Side-chain choices in a minibinder against acetyl-CoA synthetase

The starting design is a 68-residue minibinder with three helices, modeled against a patch of helix, strand and loop on acetyl-CoA synthetase from Desulfitobacterium.

Target sequence: MGGAQIALAHERDMWDGILPDGFTSGQNPISYYQLESVLLEYPQILEAGVVARHDENYQCQILSVYLALQEQPTNEEAHQRFVEEVIDYVQSHFELRCPIDVKIKDKLPMTRSGKILRTVLAKLN

Starting binder: SREERERRVREFMIPHIRMFYASIGIRFPKEGPLSEEEMRATIARLEERYPDVYEVLLARAREEVANQ

Target residues are always labeled as such; all others belong to the binder. On helix 1, M19 and F20 make backbone hydrogen bonds with target Y58, and I24 rests on target D101. The following loop and helix 2 meet a helical stretch of the target, while helix 3 reaches target N57 and Y58.

All structures and binding effects here are computed, and none has been tested experimentally. Each round makes one mutation in the parent sequence, the best design so far, and only improvements are carried forward.

Round 1 makes R49A in helix 2, where the arginine forms a salt bridge with target D88. The predicted effect on binding is unfavorable. The variant has no reliable modeled pose, but alanine cannot pair with a carboxylate, so the missing salt bridge is a likely cause.

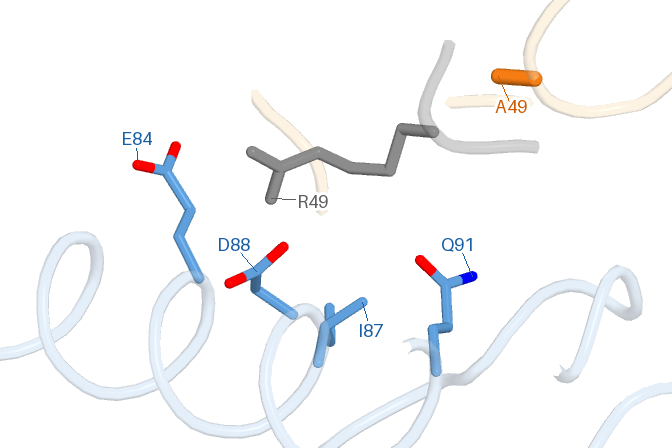
R49A near target E84, I87, D88 and Q91, with the old side chain gray, the new one orange and target residues blue. Each close-up shows one of several predicted models, with close polar atoms joined by dashes; the description keeps to bonds found in a majority of the models.

Round 2 tries I26N at a loop position that leans on target I87. Engineered into the parent sequence, the mutation is predicted to preserve binding. Asparagine only grazes target E84, which suggests that the isoleucine's contact contributes little.

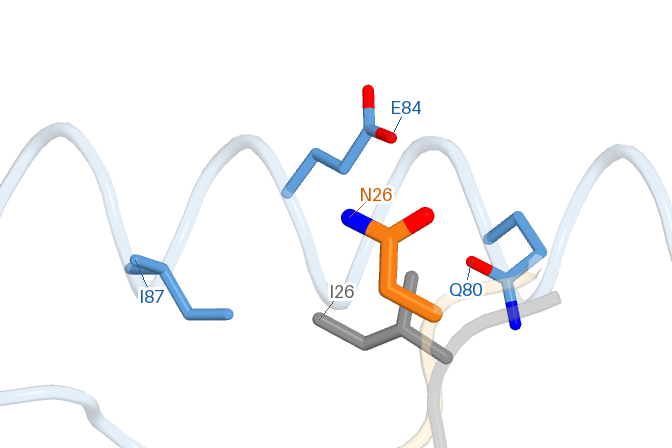
I26N beside target Q80, E84 and I87.

Round 3 introduces I24N, replacing the helix 1 side chain that rests on target D101. For this variant, we'd expect binding to be far weaker than the parent's. No dependable pose emerges; plausibly the site needs nonpolar bulk that a small amide cannot supply.

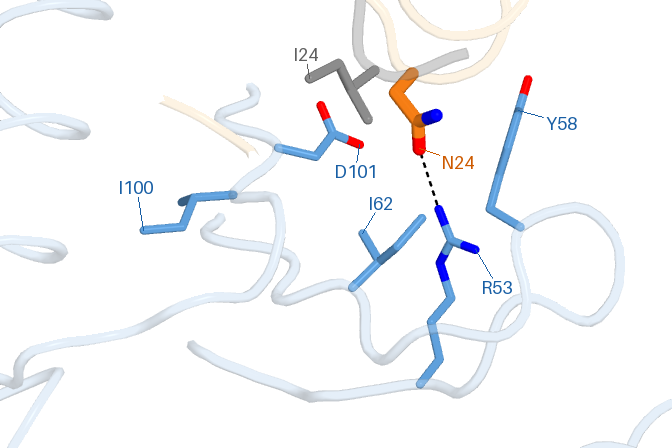
I24N with target Y58, I62, I100 and D101.

Round 4 makes A66E on helix 3, at a position with no lasting target contact. Checked in silico, it looks like a wash. Glutamate finds no steady partner either, presumably because it lies away from the interface.

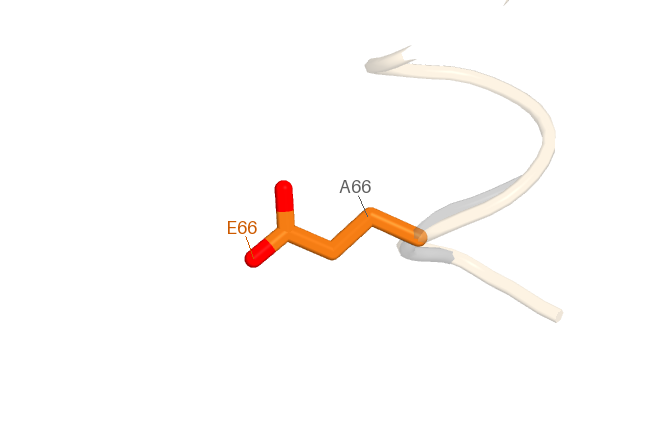
A66E, with the old binder laid onto the new pose and no target residue close enough to draw.

Round 5 returns to the loop isoleucine on target I87 with I26L. This binder is predicted to bind more strongly than the parent, and L26 is carried forward. Leucine meets the same target residue. Since asparagine makes little difference here, the gain probably reflects shape: branching farther from the backbone may let leucine fit where isoleucine merely touches.

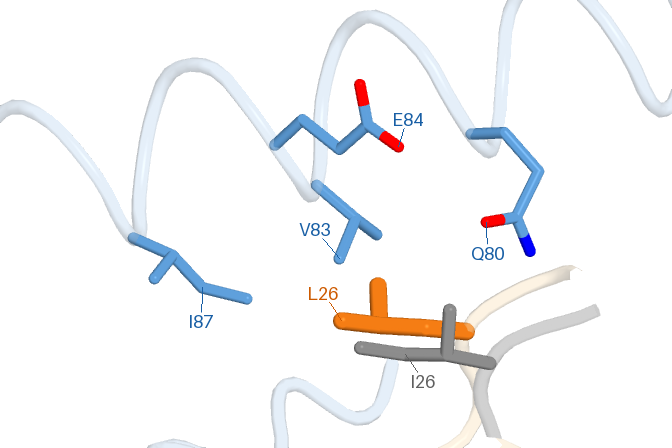
I26L beside target Q80, V83, E84 and I87.

Round 6 makes Y50T in the loop after helix 2, where the ring lies against target C98 and P99. The modeled effect is unfavorable. Threonine retains only target P99. Although R49 gains contacts with target I87 and Q91, I24 loses target P99, G25 loses target Q80 and L26 loses target I87. The ring may therefore help seat the whole binder.

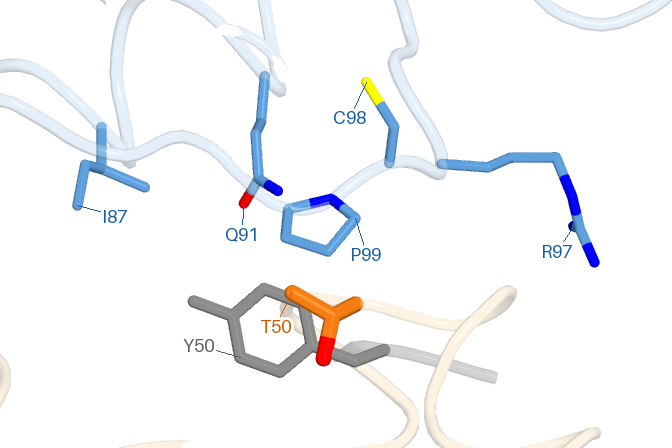
Y50T with target I87, Q91, R97, C98 and P99.

Round 7 tries I24K, where the isoleucine now touches target P99 and D101. The mutation is predicted to loosen binding greatly. The variant cannot be placed with confidence. Lysine might seem a partner for target D101, but partly burying its charge probably costs more than pairing could repay.

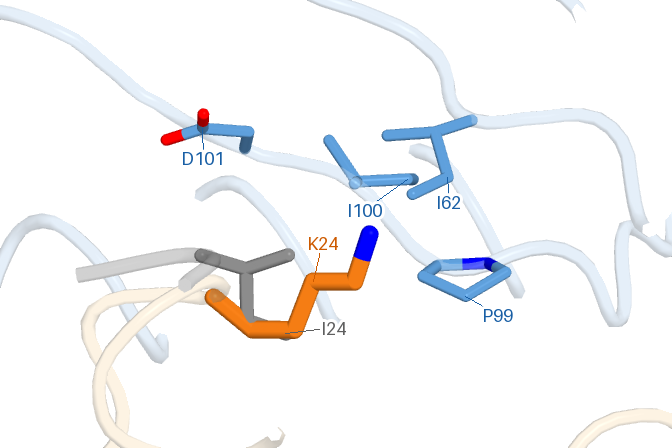
I24K laid onto the earlier design's pose, with target I62, P99, I100 and D101.

Round 8 makes V53F on helix 3, where valine sits against target Y58. We'd expect much weaker binding than the parent's. With no trustworthy pose to inspect, we can only infer that a phenyl ring is too large for the space.

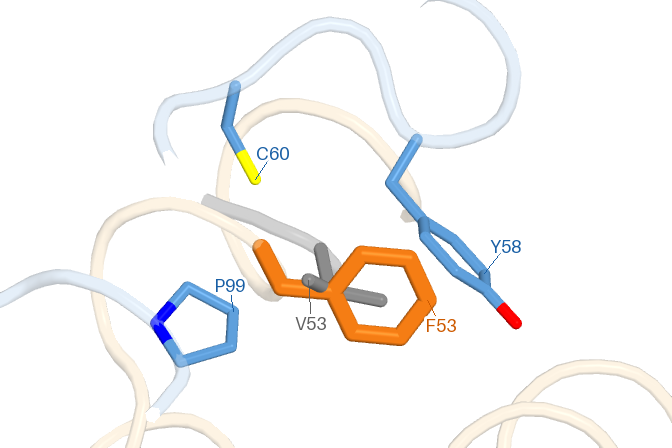
V53F near target Y58, C60 and P99.

Round 9 introduces G25N at a loop glycine that makes a backbone hydrogen bond with target Q80. In silico this looks like an upgrade, and N25 joins the parent sequence. Asparagine hydrogen bonds to target D101. Its neutral amide is a good donor to a carboxylate, which likely explains the gain.

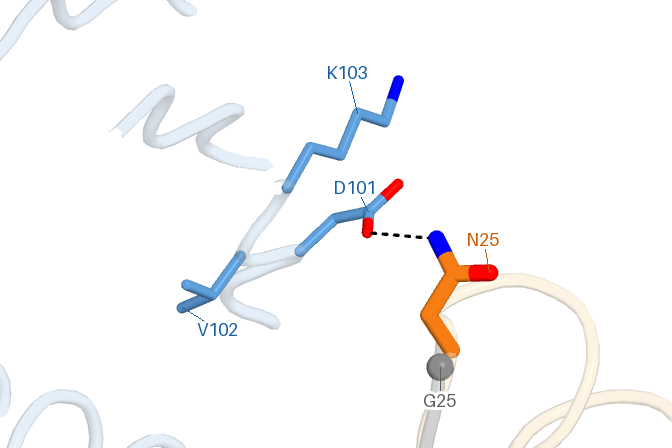
G25N beside target D101, V102 and K103.

Round 10 makes N25E, replacing that partner of target D101. The variant is computed to bind more weakly than the parent. It forms a salt bridge with target K103 and a backbone hydrogen bond with target Q80, but brings a negative charge close to target D101. Repulsion and the lost amide bond apparently outweigh the new contacts.

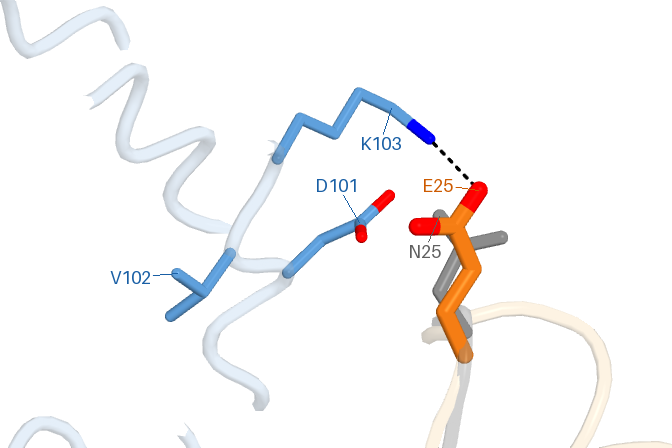
N25E beside target D101, V102 and K103.

Round 11 tries I24R, with the isoleucine now nestled against target I62, P99 and D101. The prediction is strongly unfavorable. No convincing pose results, and arginine, like lysine, is probably too long and too polar for this partly hydrophobic site.

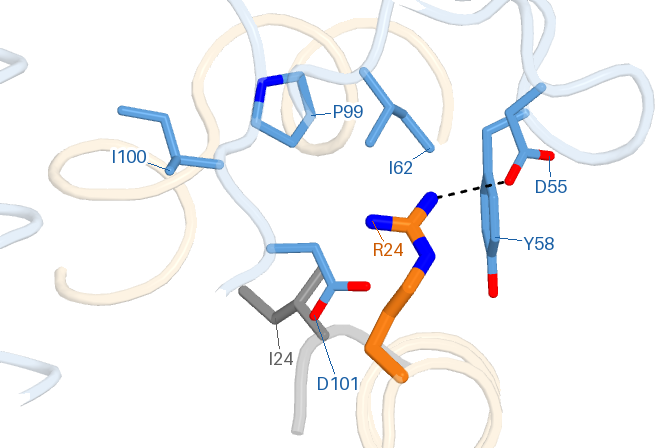
I24R among target D55, Y58, I62, P99 and D101.

Round 12 makes P51Y at the start of helix 3, where proline touches target R97. Built into the parent sequence, the mutation leaves predicted binding about the same. Tyrosine holds no steady contact, so the proline's contact seems dispensable.

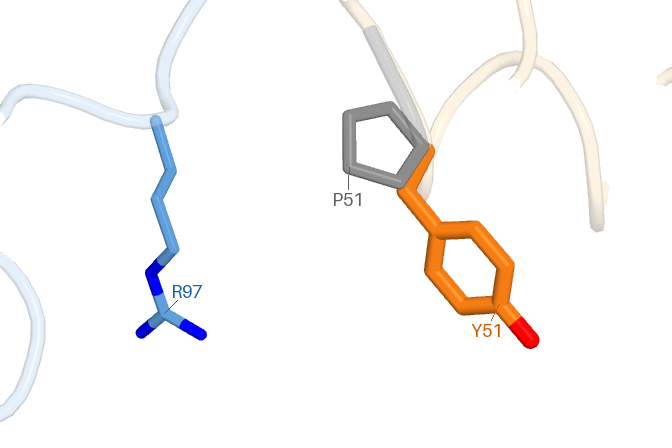
P51Y next to target R97.

Round 13 introduces M19P in helix 1, where methionine now only brushes target Y58. We'd expect this variant to bind more weakly than the parent. Proline brushes the same residue, so the contacts do not explain the loss. Lacking a backbone NH, it may disturb the helix.

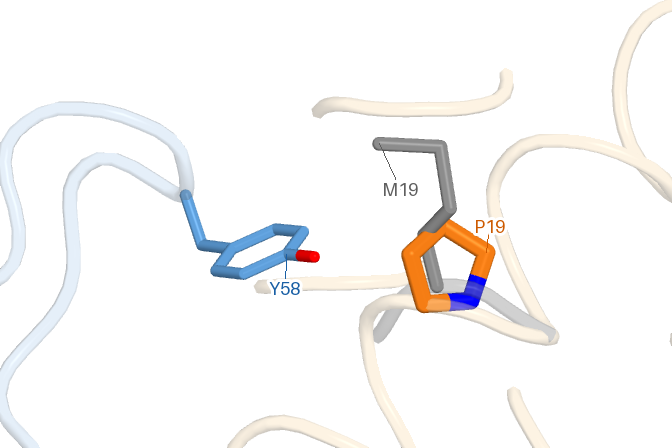
M19P next to target Y58.

Round 14 repeats V53F in the parent that now carries N25, with the valine still against target Y58. Computationally, it looks like a severe downgrade. The pose is again uncertain, consistent with crowding that a change in the loop cannot relieve.

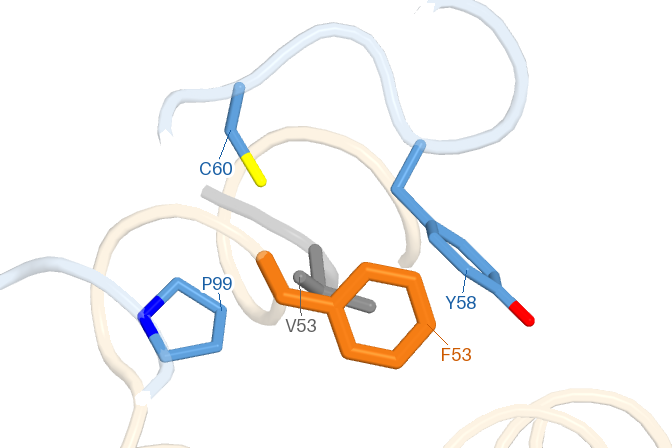
V53F with target Y58, C60 and P99.

Round 15 makes D52V on helix 3, where aspartate scarcely reaches target C60. This binder is predicted to bind more strongly than the parent, and V52 is kept. Valine settles against target C60, whose fairly nonpolar side chain probably suits a hydrocarbon neighbor better than a carboxylate.

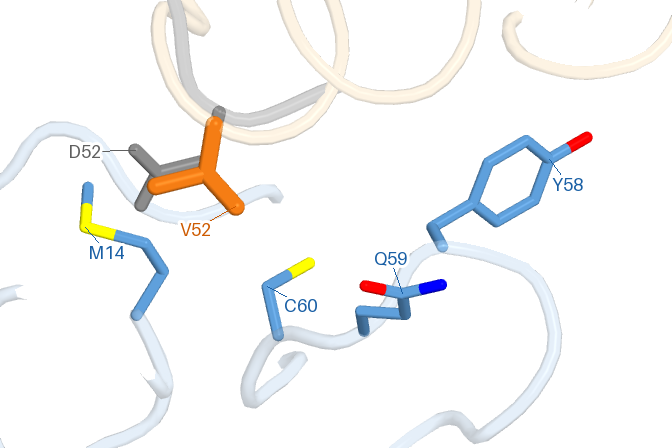
D52V near target M14, Y58, Q59 and C60.

Round 16 tries I24E at the isoleucine contacting target I62, P99 and D101. The computed effect is highly unfavorable. There is no reliable pose, but glutamate likely shares the problem of the other polar replacements, perhaps with added repulsion from target D101.

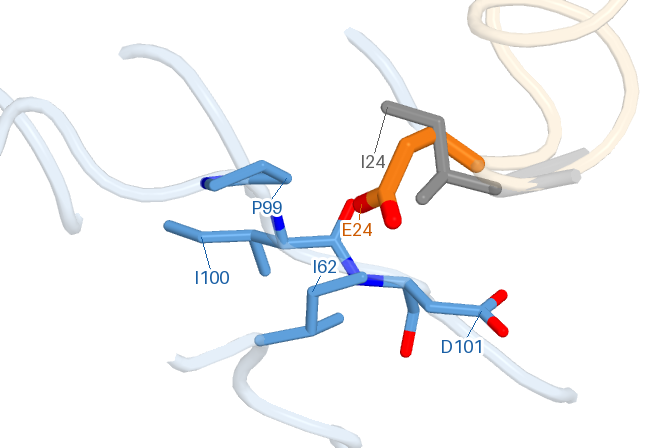
I24E laid onto the earlier design's pose, with target I62, P99, I100 and D101.

Round 17 makes S23H in helix 1, where serine lightly touches target Y58 and D101. The mutation is expected to preserve binding, and the parent keeps serine. Histidine lies against target Y58 and hydrogen bonds to target D55, contacts that may only repay the cost of shedding water.

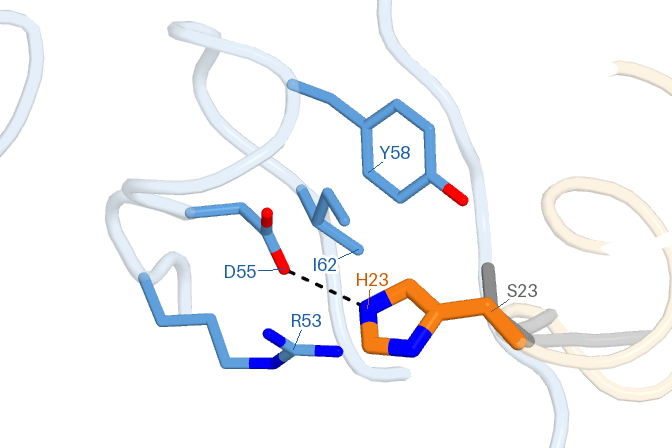
S23H among target R53, D55, Y58 and I62.

Round 18 introduces R27N at a loop arginine that rests on target Q80 and shares a backbone hydrogen bond with it. We'd expect binding on par with the parent's. The backbone bond survives, though the packing on target Q80 goes, as do the contacts of I24 with target I62 and P99 and of L26 with target I87. The contacts leave unexplained why this costs so little.

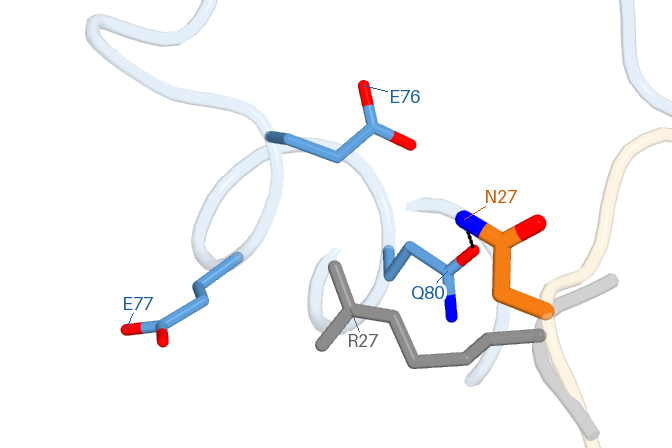
R27N beside target E76, E77 and Q80.

The best design of the series carries G25N, I26L and D52V. Its interface is modeled with confidence, and its predicted binding is far better than the starting design's.

Final binder: SREERERRVREFMIPHIRMFYASINLRFPKEGPLSEEEMRATIARLEERYPVVYEVLLARAREEVANQ

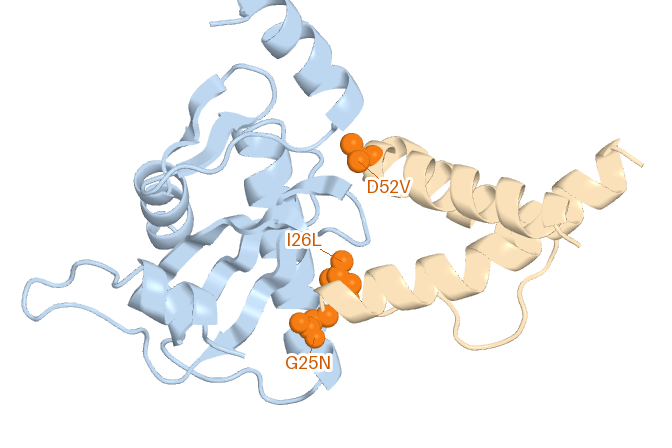
The whole final complex, with the target pale blue, the binder pale orange and side chains that differ from the start as orange spheres.

Against this target, the predictions favor well-fitted nonpolar contacts supported by a few polar ones. They prefer isoleucine at binder position 24 against target I62, P99 and D101, leucine at 26 against target I87, and valines at 52 and 53 against target C60 and Y58, respectively. Tyrosine at 50 covers target C98 and P99, and F20, which is never varied, lies on target Y58 and P99. The favored polar partners are a neutral amide at 25 for target D101 and arginine at 49 for target D88.

Binder positions 23, 27, 51 and 66 tolerate the replacements tried without predicted gain. The predictions argue most strongly against a polar or charged residue at 24 and a bulky ring at 53, and they also disfavor an acid at 25, proline at 19, and trimming the side chains at 49 or 50.